# A minibinder against the molybdopterin synthase sulfur carrier subunit

The starting design was a 78-residue minibinder that laid helices 1 and 3 across strands and loops of its target, the bacterial molybdopterin synthase sulfur carrier subunit. All structures and outcomes here were computed, and none was tested experimentally.

Target sequence: MADVVIPIEVAKSFCEGKTDHTVGGDNIRDLVKELCKLYPGIDVRLNQGLAVAIDGEIFQDWLLEEVGPSSQVNFIPAIEGG

Starting design: HLSEEEREFRREAARLLYKLRRIMRRLAAAFGVREEAREEVEEFLREFVRKARERGDPRKAYIETFNEFVRYLQSLNQ

A model of the two together, with the target as the first chain:
């Protein structure tokens, strides 16, 4: 099970303000599928302008990145340009 | 005299400190609050060093500090 933190603006729109979730899966795609079962349509929103941090490592192209048990996952604004 | 374990701890903590400072600045920019967060970056880095020393686990301290900083940044956009 991974801990997933959703940006507050997304949580307000889809999750009644709940930012912290614990869901199962072996990669980010799995985690998003589980979230989408709970909150239909959230997958579309999560793919709009967001990056993912997994245990403090930031990924811009994150769908297939693997997660482990107790991984901490944060959806964050995309980090653009330098 | 430093043990090999103490030398490795110091090397890893130093590496993670440098990484954390760089990443926190990038995160603040991504959240659109670079100036608001500027002074807080150093406070979070001091807290990272303190936690890393107390626990002897710099990677765990890094992950915790990273997550706390993300939550701080989100609070500035509320």

On helix 1, binder Ile23 and Leu27 rested against target Ile58, binder Arg26 and Ala30 against target Ile79, and binder Phe31 against target Ile76 and Pro77. Lys19 formed a salt bridge with target Glu57.

On helix 3, Tyr62, Ile63 and Phe66 covered target Ala53, Asp55 and Gly56. Binder Asn67 hydrogen-bonded to target Asn74, Arg71 paired with target Asp20, and the terminal Gln78 touched target Ile8.

Each variant was made from the incumbent, the best design up to that point. Residues below belong to the binder unless marked as the target's.

## The central face of helix 3

Changing Tyr62 to Ser ranked far lower than the starting design. Tyrosine had lain against target Gly56 and hydrogen-bonded to its backbone, and with serine the binder could not be placed reliably. Serine keeps a hydroxyl but is probably too short to reach that backbone or cover the flat surface a glycine offers.

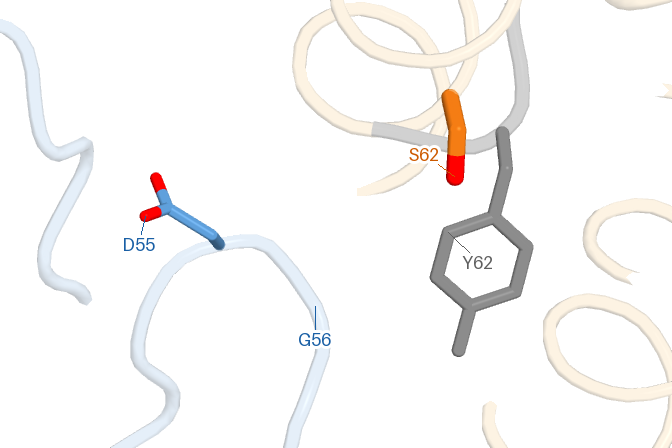
Tyr62 to Ser, with the old side chain in gray, the new one in orange, and target Asp55 and Gly56 in blue. Each close-up shows one of several predicted models, with close polar atoms joined by dashes; a bond that most other predictions lack is treated as absent in the text.

A variant combining Lys51 to Leu, Asp57 to Ser and Asn67 to Thr ranked far higher and became the incumbent. Thr67 kept the hydrogen bond to target Asn74 and added packing against target Gln72, which may suit its compact, partly nonpolar side chain. Elsewhere, Leu27 gained contact with target Ile76, and Arg59 formed a salt bridge with target Asp55. Position 51 in helix 2 and position 57 in a loop made no lasting target contact before or after, but the gain cannot be assigned to any one edit.

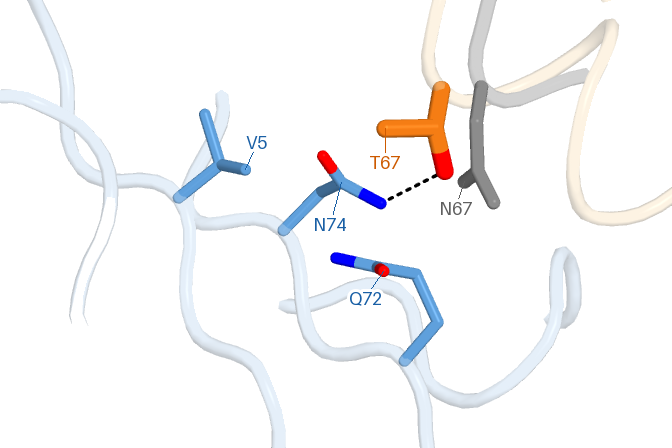
Asn67 to Thr, with target Val5, Gln72 and Asn74.

With Arg71 to Phe, the design ranked far lower. The ring packed against target Val5 and Asp20, but the salt bridge to that aspartate was gone, as was the hydrogen bond from Thr67 to target Asn74. Nonpolar contact apparently could not replace these polar interactions.

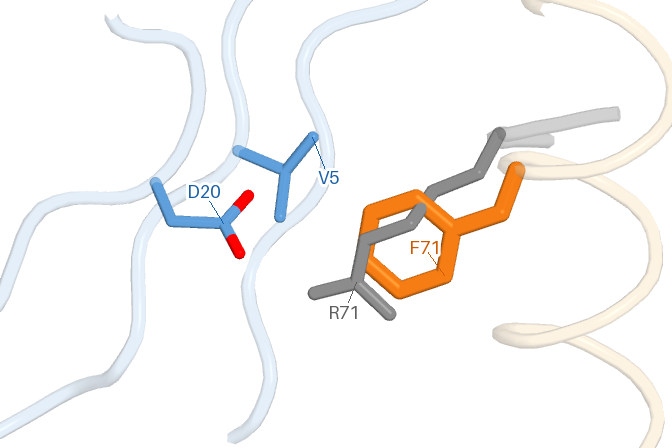
Arg71 to Phe, beside target Val5 and Asp20.

## Helix 1 and the target's isoleucines

Ile23 to Pro, Leu27 to Met and Ala30 to Leu together ranked far lower. The original residues had met target Ile58, Ile76 and Ile79 respectively, and the variant had no dependable docking position. Proline disrupts helical hydrogen bonding and is a plausible cause, though it was not tested alone.

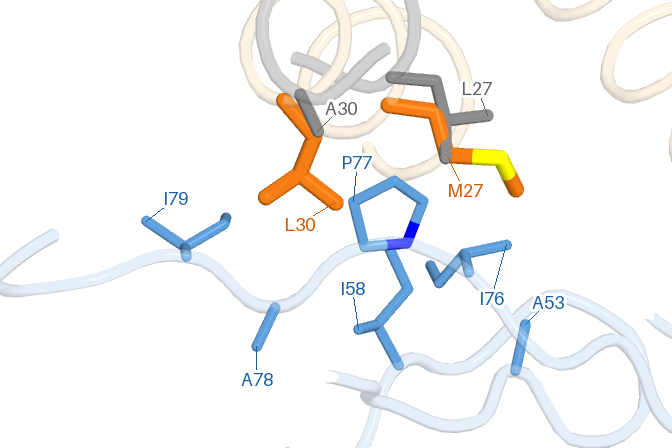
Ala30 to Leu and Leu27 to Met, with target Ala53, Ile58, Ile76, Pro77, Ala78 and Ile79.

The single edit Leu27 to Phe also ranked far lower. Leucine had fitted against target Ile76, whereas phenylalanine left the binder's placement uncertain. Both are hydrophobic, so size and shape seem to matter at this site.

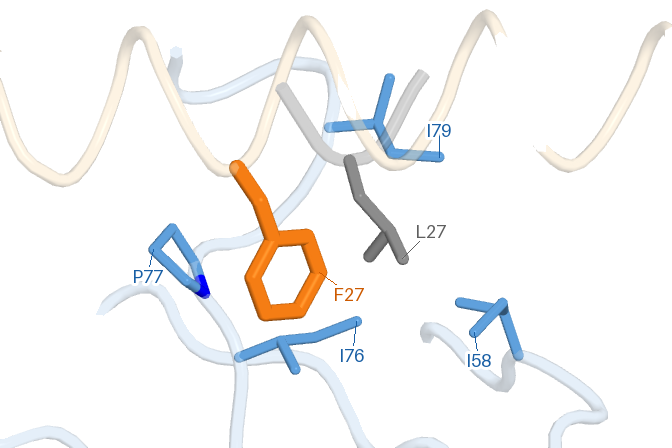
Leu27 to Phe, among target Ile58, Ile76, Pro77 and Ile79.

Glu6 to Ala ranked about level with the incumbent and was not kept. Neither side chain, early in helix 1, had a persistent contact with the target.

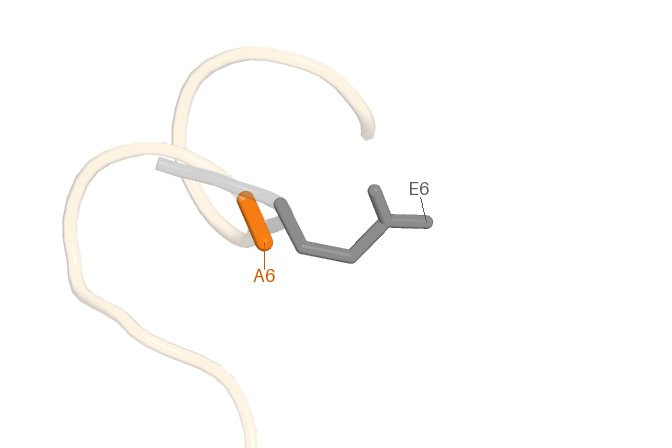
Glu6 to Ala, with no target residue near enough to draw.

The ranking fell far lower with Lys19 to Gly, Arg26 to Leu and Ala30 to Ser. Lys19 had paired with target Glu57, Arg26 had lain along target Ile79 and Gly82, and Ala30 had touched the same isoleucine. No convincing complex emerged. Losing the charge pair could have contributed, as could glycine's tendency to loosen a helix.

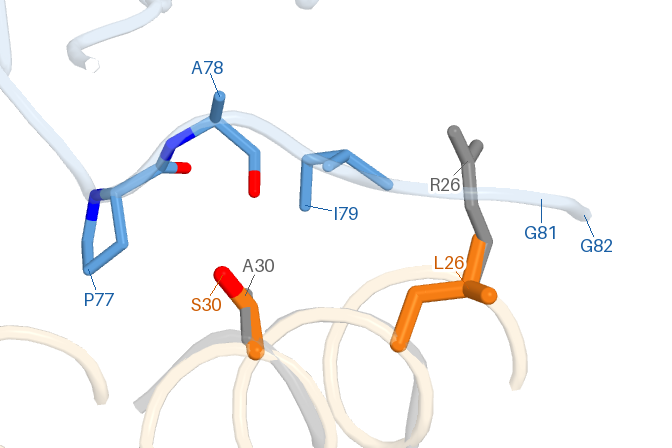
Ala30 to Ser and Arg26 to Leu, laid onto the earlier design's pose, with target Pro77, Ala78, Ile79, Gly81 and Gly82.

## The surface spanning helices 1 and 3

A variant carrying Arg26 to Leu, Ile63 to Lys and Phe66 to Ile ranked far lower. Besides altering Arg26's contact with the target's tail, it replaced Ile63, which had met target Asp55 and Gln72, and Phe66, which had covered target Ala53, Gly56 and Asn74. Its position on the target was unresolved, despite a lysine that might have paired with the aspartate. Isoleucine may cover the small alanine and glycine less well than a broad ring does.

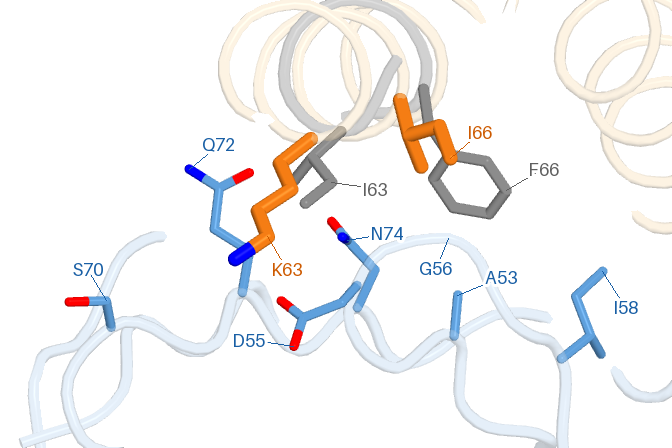
Phe66 to Ile and Ile63 to Lys, with target Ala53, Asp55, Gly56, Ile58, Ser70, Gln72 and Asn74.

Combining Ala30 to Trp, Phe31 to Met and Ile63 to Lys likewise ranked far lower. Contacts with target Ile79, with target Ile76 and Pro77, and with target Asp55 and Gln72 gave way to an uncertain arrangement. Tryptophan may have been too bulky for alanine's place, but the other edits could equally be responsible.

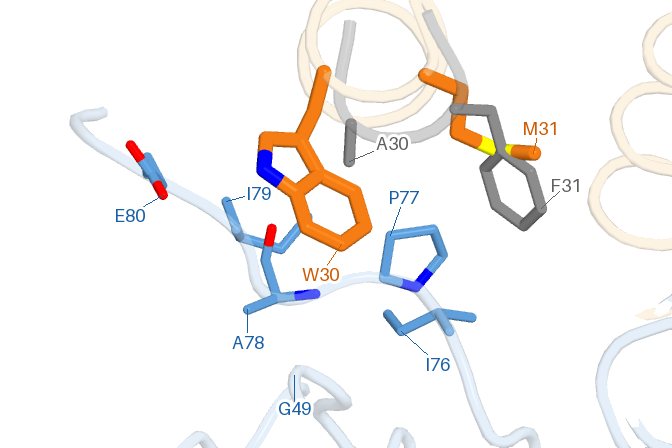
Ala30 to Trp and Phe31 to Met, overlaid on the earlier design's pose, with target Gly49, Ile76, Pro77, Ala78, Ile79 and Glu80.

Lys60 to Arg left the ranking essentially unchanged, and the incumbent stayed. This helix 3 position kept its positive charge and engaged the target steadily in neither form.

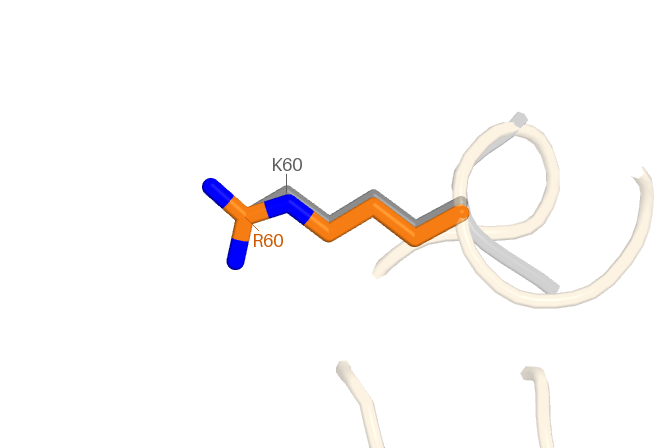
Lys60 to Arg, with no target residue within drawing range.

Together, Phe31 to Met, Val70 to Ala and Arg71 to Lys ranked far lower. Phe31 and Val70 had both pressed against target Ile76, while Arg71 had bridged to target Asp20. The variant could not be docked with confidence. Each edit preserved nonpolar character or charge, which suggests that shape or reach also mattered at one or more of these positions.

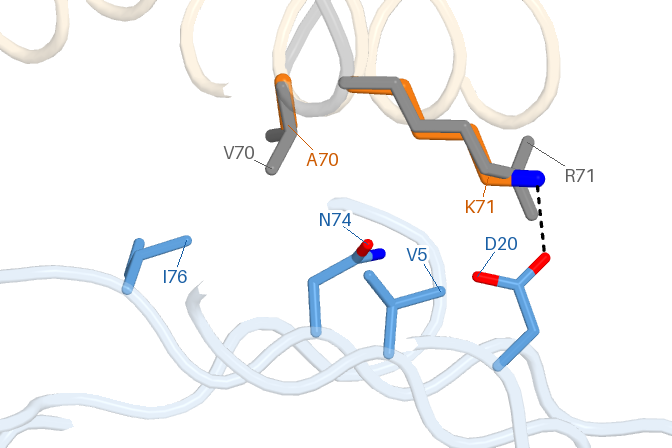
Arg71 to Lys and Val70 to Ala, with target Val5, Asp20, Asn74 and Ile76.

## Helix 3 along the target's strands

Gln74 to Asn ranked higher and was carried forward. Glutamine had hydrogen-bonded to the backbone of target Ile6. Asparagine, one methylene shorter, bonded to the backbone of target Ile8 and packed against target Pro7 and Ile8. The shorter amide probably sat more snugly against this stretch.

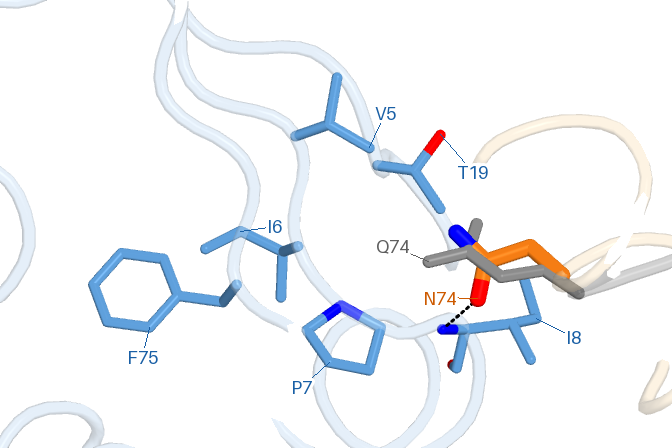
Binder Gln74 to Asn, with target Val5, Ile6, Pro7, Ile8, Thr19 and Phe75.

Lys19 to Arg, Ile63 to Leu and Phe66 to Tyr ranked far lower than the new incumbent. The old residues had supplied the salt bridge to target Glu57 and the packing around target Asp55 and Gly56, and their replacements gave no trustworthy placement. Tyrosine's added hydroxyl or leucine's different branching may have fitted poorly, although neither was isolated.

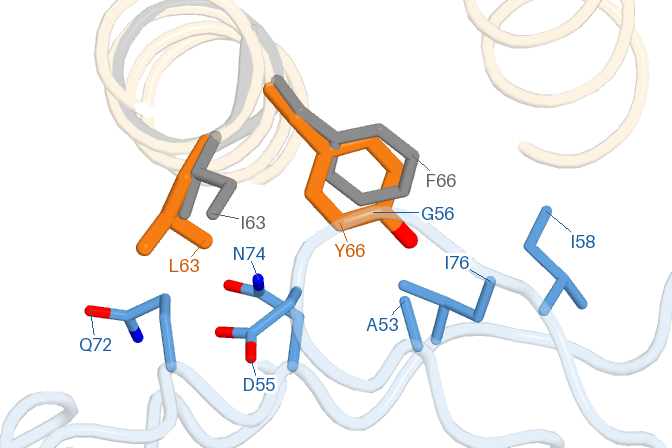
Phe66 to Tyr and Ile63 to Leu, superimposed on the earlier design's pose, with target Ala53, Asp55, Gly56, Ile58, Gln72, Asn74 and Ile76.

## The target's C-terminal stretch

With Arg26 to His, Ala30 to Leu and Phe31 to Asn, the design ranked far lower. His26 still met target Ile79, and Leu30 packed against target Pro77 and Ile79, which alanine had only grazed in the incumbent. Asn31, however, merely brushed target Pro77 and lost the ring's contact with target Ile76. A small polar group on this hydrophobic patch is the likeliest explanation.

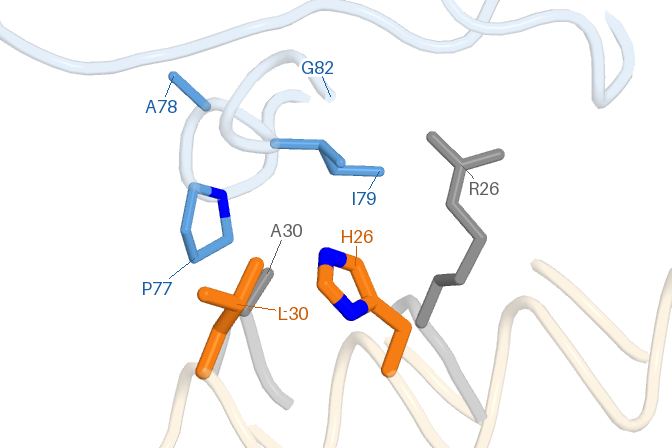
Ala30 to Leu and Arg26 to His, with target Pro77, Ala78, Ile79 and Gly82.

Arg26 to Leu, Ala30 to Gly and Phe31 to Lys ranked far lower too. These positions had covered target Ile76, Pro77 and Ile79, and afterward no clear binding arrangement was predicted. Lysine may have been unwelcome against nonpolar residues, and glycine may have weakened the helix.

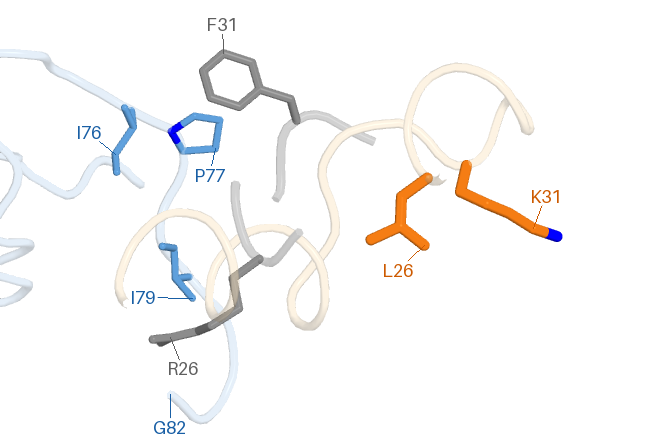
Phe31 to Lys and Arg26 to Leu, laid onto the earlier design's pose, with target Ile76, Pro77, Ile79 and Gly82.

## The binder's ends

A variant with Glu5 to Ser, Leu73 to Ala and Asn77 to Leu ranked higher and replaced the incumbent. Position 5 in helix 1 and position 73 in helix 3 had no stable target contact in either design. Asn77 had skimmed target Ile8, and leucine lightly touched both target Ile8 and Lys12. These faint contacts do not explain the gain.

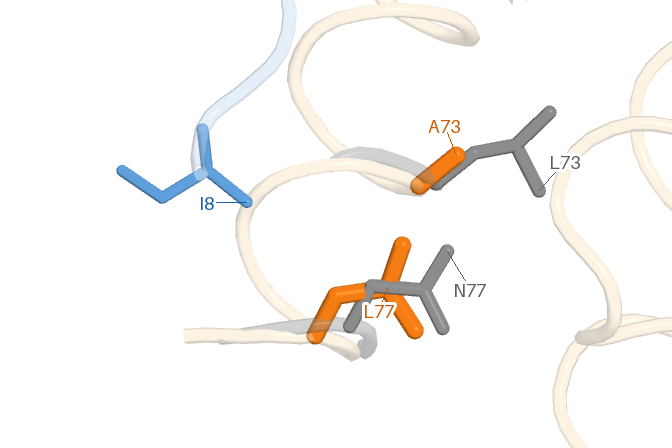
Asn77 to Leu and Leu73 to Ala, with target Ile8.

## The whole interface

That variant was the best overall, ranking far higher than the start with a confidently predicted interface. It carried Glu5 to Ser, Lys51 to Leu, Asp57 to Ser, Asn67 to Thr, Leu73 to Ala, Gln74 to Asn and Asn77 to Leu.

Final design: HLSESEREFRREAARLLYKLRRIMRRLAAAFGVREEAREEVEEFLREFVRLARERGSPRKAYIETFTEFVRYANSLLQ

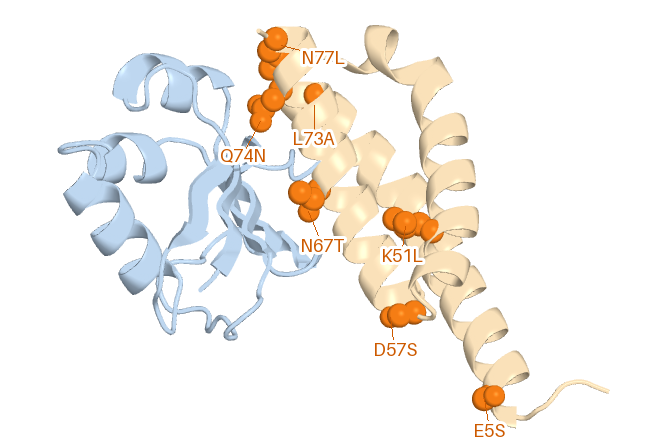
The final complex, with the target in pale blue, the binder in pale orange, and side chains that differ from the start as orange spheres.

The predictions favored closely fitted nonpolar side chains over target Ile76, Pro77 and Ile79, supplied by binder Leu27, Ala30, Phe31 and Val70, with Arg26 packing alongside. Around target Asp55 and Gly56, they favored the rings of Tyr62 and Phe66 next to a branched Ile63. Short hydrogen-bonding residues suited the strands, with Thr67 facing target Asn74 and the binder's own Asn74 facing the backbone of target Ile6 and Ile8. Positive Lys19, Arg59 and Arg71 matched target Glu57, Asp55 and Asp20 respectively.

The clearest things to avoid, each shown by a single edit, were serine at position 62 and phenylalanine at 27 or 71. Grouped edits also argued, less directly, against proline or glycine in helix 1, polar residues at 31, and several interface swaps at once, even conservative ones. The higher-ranking designs all kept the aromatic contacts and salt bridges they inherited.